A tryptophan on a strand of the ribosomal silencing factor RsfS, from Alphaproteobacteria, marked the target site, a hydrophobic patch bordered by acidic loops. The binder was a 79-residue helical minibinder. All structures were predicted, and all binding outcomes were computed from them rather than measured.

Target sequence: MSYEIPNQHKDPAVQAIVNSLEDNKAENVTVIPLKGKAEFAEFMVVASGRSNKHVDSVSEKVYRDLKSQKHFVHKPEGKPLCDWTVIDAGHVLVHIFRNEVREVYDLEKLWSEDFTNINTAS

Starting binder: SLFEEAVAGLSEEELEELIEEVGEEVFEALKEKTDLREFWVEAQKILKDLAEEFGFNDKVFLKILIKAYEMYRAERAQQ

Computed backbone of the complex, before any changes:
Amino acid sequence: MSYEIPNQHKDPAVQAIVNSLEDNKAENVTVIPLKGKAEFAEFMVVASGRSNKHVDSVSEKVYRDLKSQKHFVHKPEGKPLCDWTVIDAGHVLVHIFRNEVREVYDLEKLWSEDFTNINTAS
Amino acid sequence: SLFEEAVAGLSEEELEELIEEVGEEVFEALKEKTDLREFWVEAQKILKDLAEEFGFNDKVFLKILIKAYEMYRAERAQQ
């Protein structure tokens, strides 16, 4: 299947975020569509960094990349600790976790399509 | 005990009213947090405690969290 687009996200802001995260070696990048689930955003993007410093630097790069590409974006929040940062990009909400923190809060499992199996088993 | 009775056996409409009510309470408790990370951390702590105590499934948990965050984001946008 040589025609499959490596980048499955048609939204320009999501594409820019995912590209920036991957370029800066963020791990386990997941895009969660929120249509039908929430009105605060259309997408949630979740990613991991290997350390607080890595989370900080990736967060700054995502912010700067979005600004340079003229996407709406607020400054990253969760500093100076940076074990978890949040970037409000309007219709996209970005969460960047240190790996260990991501497992504690489990946002990906809570919000992802993997929860569809919960409805068929109690 | 009253709260447990309100959760158990609720109709869809009653459950939605509970979700909005609890979501508003979470928002009111956390509306003065100025940092999105702190909001998400504290909201989930409150809701995990409630879910453990009262048996919320993940969908109810998520719906409450969504409601609380929508109110919080709207409050911040007015600043």
């Amino acid at each position: 299947m040589s025609y499959e687009i490596p980048n499955q996200h048609k939204d320009p802001a999501v594409q820019a975020i995912v590209n920036s995260l991957e370029d800066n070696k963020a791990e386990n990048v997941t895009v969660i569509p929120l249509k039908g689930k929430a009105e605060f955003a259309e997408f949630m993007v979740v990613a991991s960094g290997r350390s607080n410093k890595h989370v900080d630097s990736v967060s700054e790069k995502v912010y700067r990349d979005l600004k340079s590409q003229k996407h709406f974006v607020h400054k990253p929040e969760g500093k100076p600790l940076c074990d978890w940062t949040v970037i409000d990009a309007g219709h996209v909400l970005v969460h960047i976790f240190r790996n260990e923190v991501r497992e504690v809060y489990d946002l990906e499992k809570l919000w992802s399509e993997d929860f569809t199996n919960i409805n068929t088993a109690s | 005990s009253l709260f447990e009775e309100a959760v158990a056996g609720l109709s869809e409409e009653e459950l939605e009213e509970l979700i909005e009510e609890v979501g508003e309470e979470v928002f009111e408790a956390l509306k003065e947090k100025t940092d999105l990370r702190e909001f998400w951390v504290e909201a989930q702590k409150i809701l995990k405690d409630l879910a453990e105590e009262f048996g919320f499934n993940d969908k109810v948990f998520l719906k409450i969290l969504i409601k609380a965050y929508e109110m919080y984001r709207a409050e911040r946008a007015q600043q």

In the starting model, binder helix 3 lay against target E77, W84 and Y105, while helix 4 covered target F40, L110 and W111. Each candidate was made from the template, the best design at that point, which was initially the starting binder.

Predicted binding after R to K at position 37, L to Y at position 62 and E to N at position 70 was worse than that of the template. Binder R37 had formed a salt bridge with target D83, and L62 had rested on target L110 and W111. The candidate could not be placed reliably, so crowding by the larger tyrosine remained only a possibility.

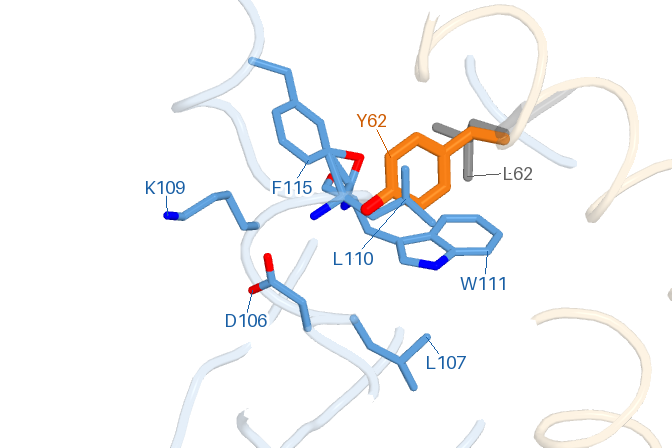
L to Y at position 62 near target L110 and W111, with the old side chain gray, the new one orange and target residues blue. In every panel, a dashed line is a polar contact in that particular model; the text counts only contacts that most of the models share.

With V to L at position 41 and K to Y at position 59, recognition of the target was predicted to deteriorate. Binder V41 had touched target W84 and Y105, whereas K59 had no consistent partner. Leucine may have fitted poorly against those rings, although no dependable model of the new contacts emerged.

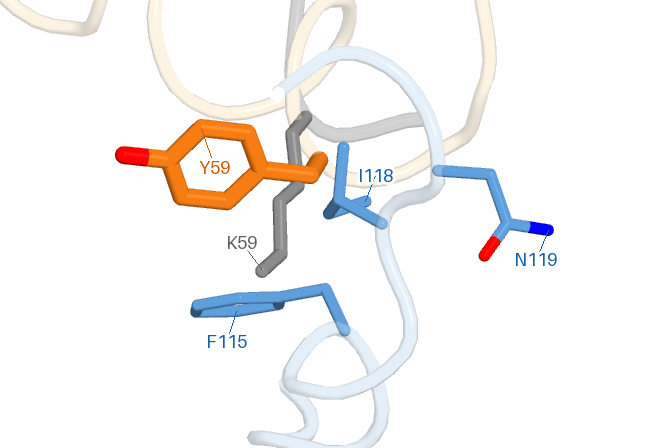
K to Y at position 59, with target F115, I118 and N119.

The next candidate carried D to S at position 35 and L to I at position 36, and its computed affinity was lowered. Binder D35 had sat near the like charge of target E77, while L36 had contacted target E77 and V86. Relieving repulsion while keeping a hydrophobic side chain seemed harmless, so these contacts did not explain the decline.

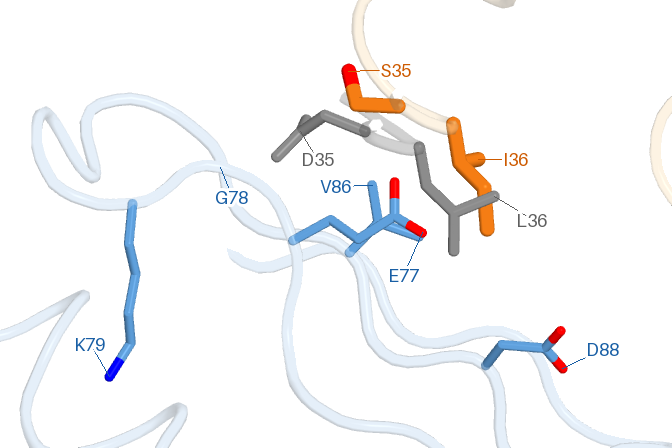
D to S at position 35 and L to I at position 36, near target E77, G78 and V86.

Modelled binding after R to F at position 37, I to A at position 66 and Y to R at position 69 was far worse. Binder I66 and Y69 had both leaned on target F40. Shrinking one and charging the other probably weakened that hydrophobic cover, while phenylalanine could not maintain the salt bridge to target D83.

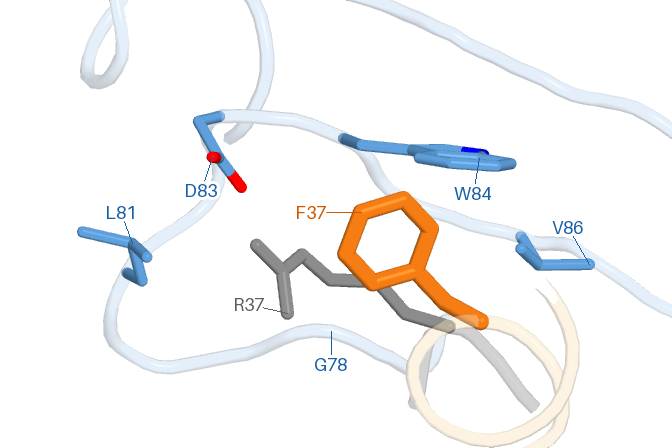
R to F at position 37, beside target D83, W84 and V86.

When L to F at position 36 and D to S at position 58 were made, predicted recognition deteriorated sharply. Binder L36 had lain on target V86 and shared a backbone hydrogen bond with target E77, an approach that a bulky ring might obstruct. Any loss of binder D58's contact with target L110 could have contributed too.

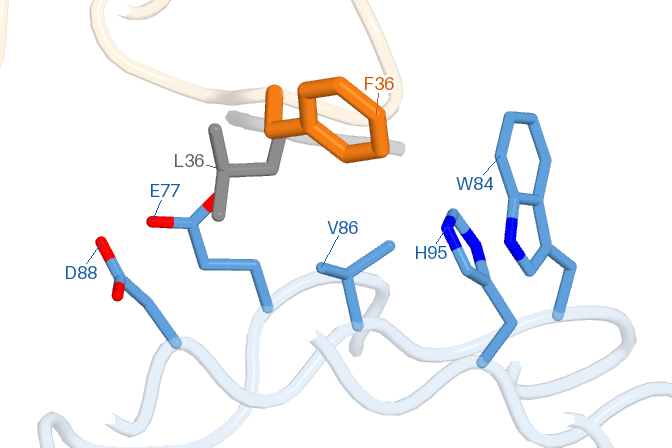
L to F at position 36, among target E77, V86 and D88.

Another candidate combined R to F at position 37, W to F at position 40 and Q to L at position 44, and its expected affinity was greatly lowered. Binder W40 had spanned target W84, L93, H95 and W111, and Q44 had met target Y105. The edits removed polar groups along helix 3 and shrank its largest ring, suggesting that hydrophobic character alone was insufficient.

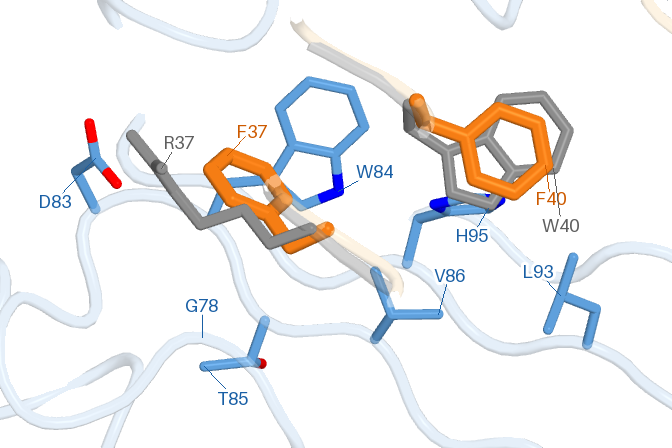
R to F at position 37 and W to F at position 40, near target W84, L93 and H95.

Computed binding after T to L at position 34, V to G at position 41 and E to K at position 70 was far worse. Glycine removed the side chain facing target W84 and Y105 and may have loosened the helix. Binder T34 had only grazed target E77, while E70 had hydrogen-bonded to the backbone of target E39, so several causes were possible.

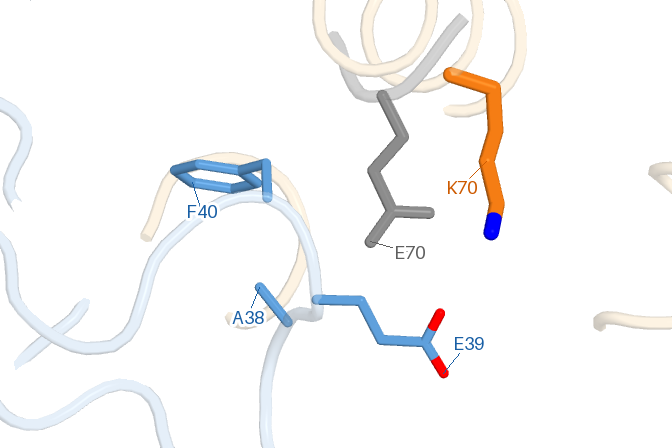
E to K at position 70, beside target A38, E39 and F40.

Given only R to F at position 37 and W to F at position 40, recognition was expected to deteriorate. Losing the salt bridge to target D83 and the broad indole surface was a plausible cause. The decline was smaller than when leucine also occupied binder position 44, implying that leucine had added a penalty in that combination.

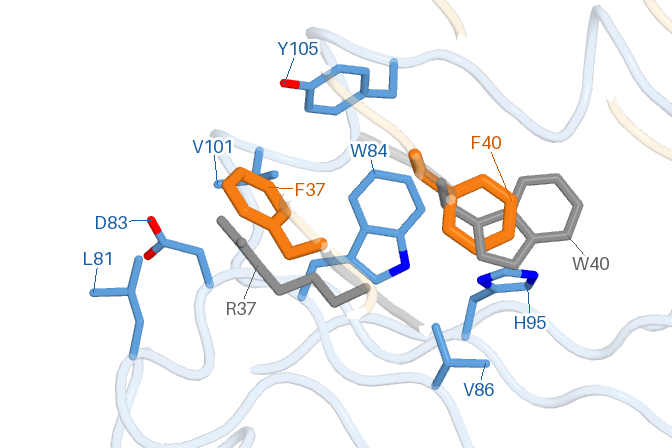
R to F at position 37 and W to F at position 40, with target D83, W84 and Y105.

For L to S at position 36, Q to F at position 44 and D to N at position 58, predicted affinity fell steeply. The original residues had touched target V86, Y105 and L110, respectively. Serine offered little hydrophobic surface and phenylalanine may have been too rigid, but the complex was too uncertain to confirm either idea.

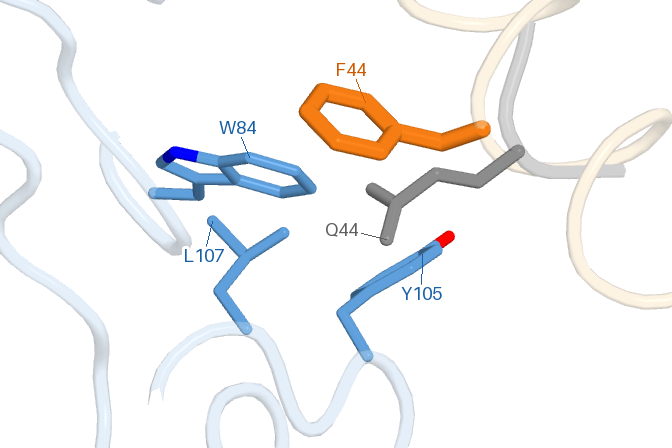
Q to F at position 44, near target W84, Y105 and L107.

Binding after L to M at position 36, R to I at position 37 and E to R at position 70 was predicted to be worse. Arginine removed a like-charge pairing with target E39, but isoleucine could not pair with target D83. That loss, or an altered fit against target V86, may have outweighed any electrostatic gain.

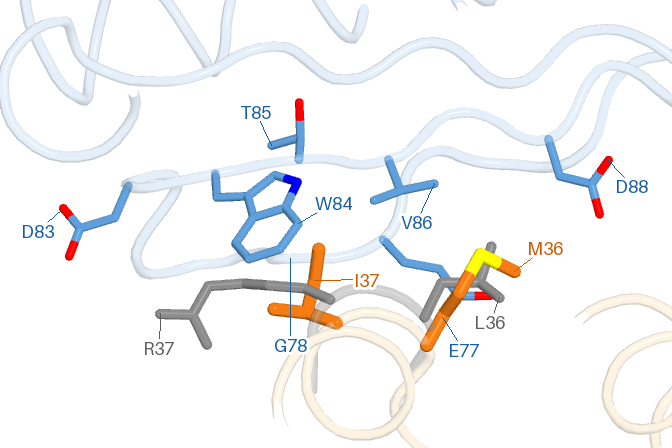
L to M at position 36 and R to I at position 37, near target E77, D83 and V86.

With Q to M at position 44, I to D at position 66 and E to Q at position 70, predicted recognition improved greatly, and this candidate became the template. Binder M44 reached beyond target Y105 to L107 and L110, as suited a flexible nonpolar chain. Binder D66 gave up isoleucine's contact with target W111 but hydrogen-bonded to the backbone of target E39 and F40, whose amide groups presumably accommodated its carboxylate. Binder Q70 lost its predecessor's hydrogen bond yet stayed against this loop without repelling target E39. The individual contributions were not separated.

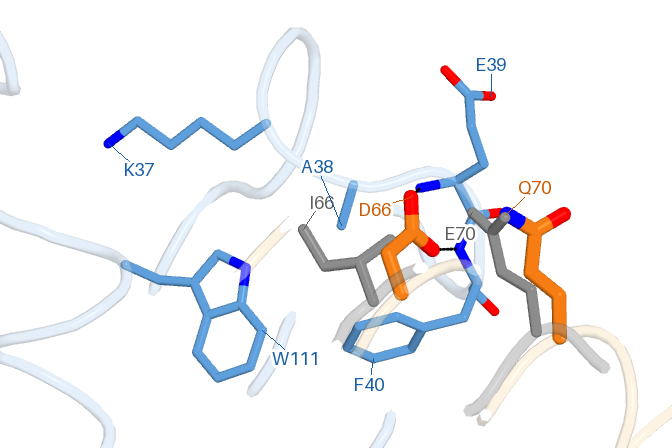
I to D at position 66 and E to Q at position 70, beside target A38, E39 and F40.

The following candidate introduced K to N at position 63 and Y to M at position 69, and its modelled affinity was raised. Binder N63 brushed target K37, while M69 kept tyrosine's contact with target F40 but not L93. The binder shifted, bringing its R73 onto target L93 and drawing its W40 off target W84 and L93. These mixed changes did not clearly explain the gain. Both edits were carried forward.

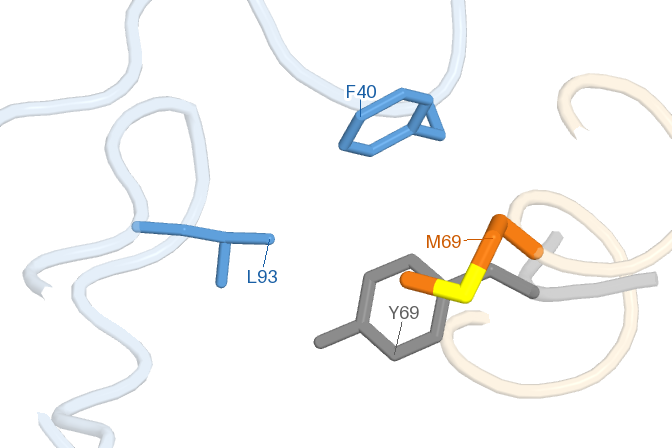
Y to M at position 69, with target F40 and L93.

Predicted binding after L to R at position 65, M to Q at position 69 and R to A at position 76 was far worse than that of the new template. Binder L65 and M69 had covered target W111 and F40, respectively, and polar replacements probably suited those rings poorly. Alanine also eliminated the charge that had paired with target E77.

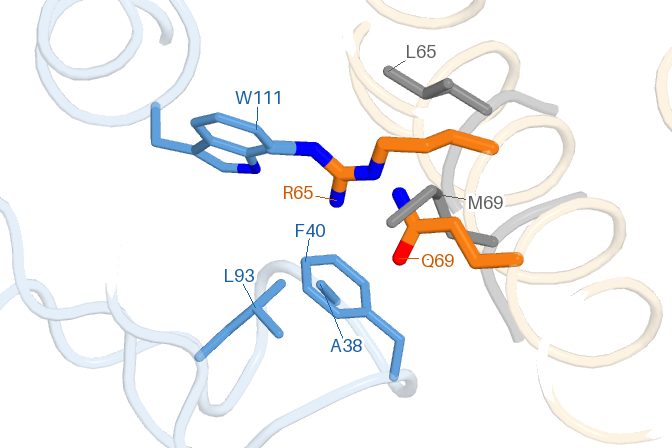
L to R at position 65 and M to Q at position 69, near target F40 and W111.

Once L to I at position 36, R to M at position 37 and D to K at position 58 were made, computed recognition improved, and all three entered the template. Binder I36 kept the backbone hydrogen bond to target E77 and added packing there. Binder M37 gave up the salt bridge to target D83 and a hydrogen bond to W84, but lay along target W84, T85 and V86. Whereas binder D58 had no stable contact by this stage, K58 hydrogen-bonded to the backbone of target K109, L110 and S112 and touched F115, plausibly capping the target helix end. Isoleucine at position 36 had earlier appeared in a weaker candidate, so its own value was uncertain.

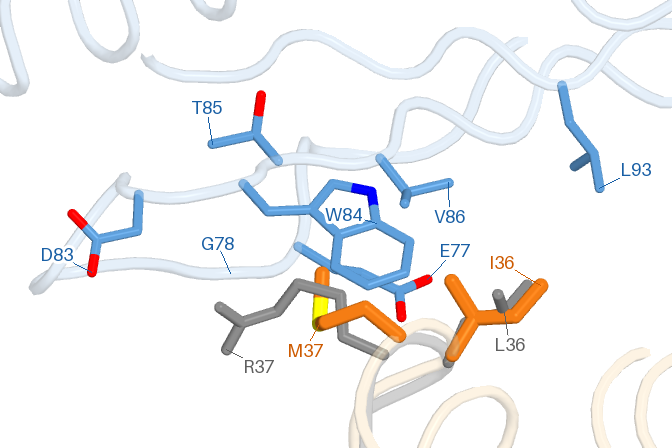
L to I at position 36 and R to M at position 37, against target E77, W84 and V86.

A further candidate carried M to P at position 37, W to E at position 40 and V to K at position 41; its predicted affinity was essentially unchanged, and the template was retained. Binder P37 still touched target E77, W84 and V86, and K41 preserved valine's contacts. Of tryptophan's many partners, binder E40 kept only target W84. New contacts from binder M44 to target W84 and Y105 may have compensated.

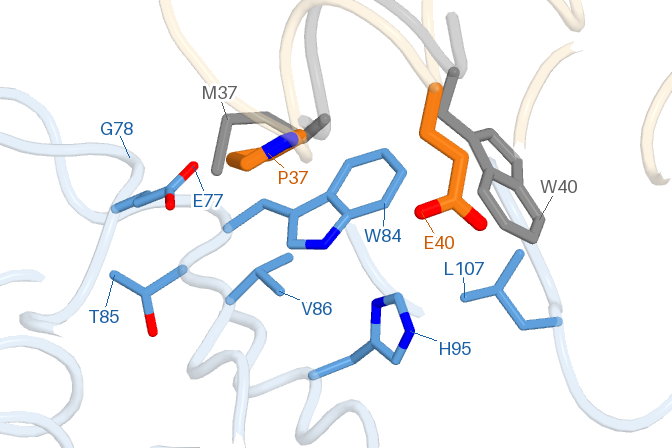
M to P at position 37 and W to E at position 40, near target E77, W84 and V86.

Modelled binding after K to L at position 33, T to K at position 34 and M to P at position 37 was far worse, with no reliable placement. Binder K33 and T34 had made little or no target contact, and proline had been tolerated in the preceding candidate. An altered loop, perhaps combined with proline's rigidity, may have displaced the start of helix 3.

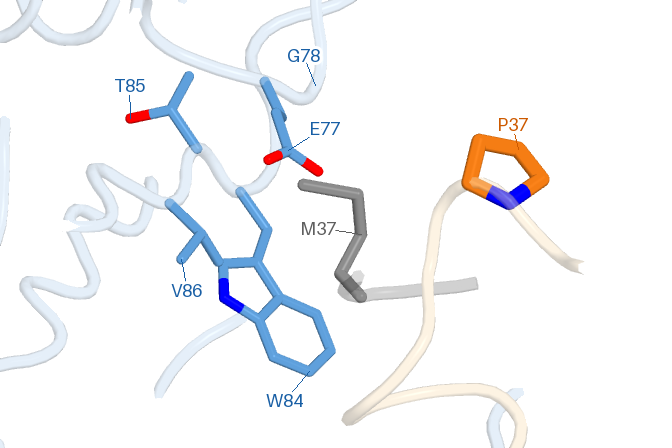
M to P at position 37, with target E77, G78 and W84.

The best design was the fourteenth candidate, predicted to bind far better than the starting binder. Its edits had introduced I36, M37, M44, K58, N63, D66, M69 and Q70.

Final binder: SLFEEAVAGLSEEELEELIEEVGEEVFEALKEKTDIMEFWVEAMKILKDLAEEFGFNKKVFLNILDKAMQMYRAERAQQ

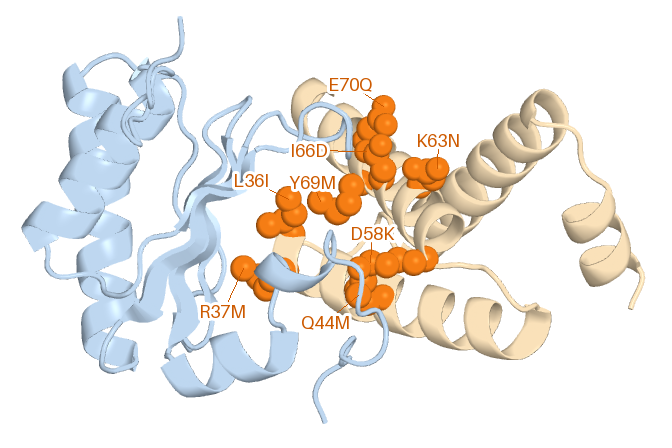
The whole final complex, with the target pale blue, the binder pale orange and side chains that differ from the start as orange spheres.

Overall, the predictions favored a nonpolar center with polar anchors at its edges. On binder helix 3, this meant aliphatic side chains at positions 36 and 37 over the target strand bearing W84 and V86, a side chain at 41 that reached target Y105, and methionine at 44 near target L110. Binder W40 made broad contacts but was replaceable in one combination. On helix 4, the favored design kept nonpolar residues at 62, 65 and 69 against target W111 and F40, lysine at 58 and aspartate at 66 bonded to target backbone, and neutral glutamine at 70. Binder R73 and R76 paired with target D88 and E77.

The predictions disfavored combinations that placed phenylalanine at binder positions 36, 37, 40 or 44, glycine at 41, or arginine or glutamine at 69, as well as those that altered the loop at 33 to 35. Because edits were made in groups, these preferences applied more firmly to combinations than to single residues.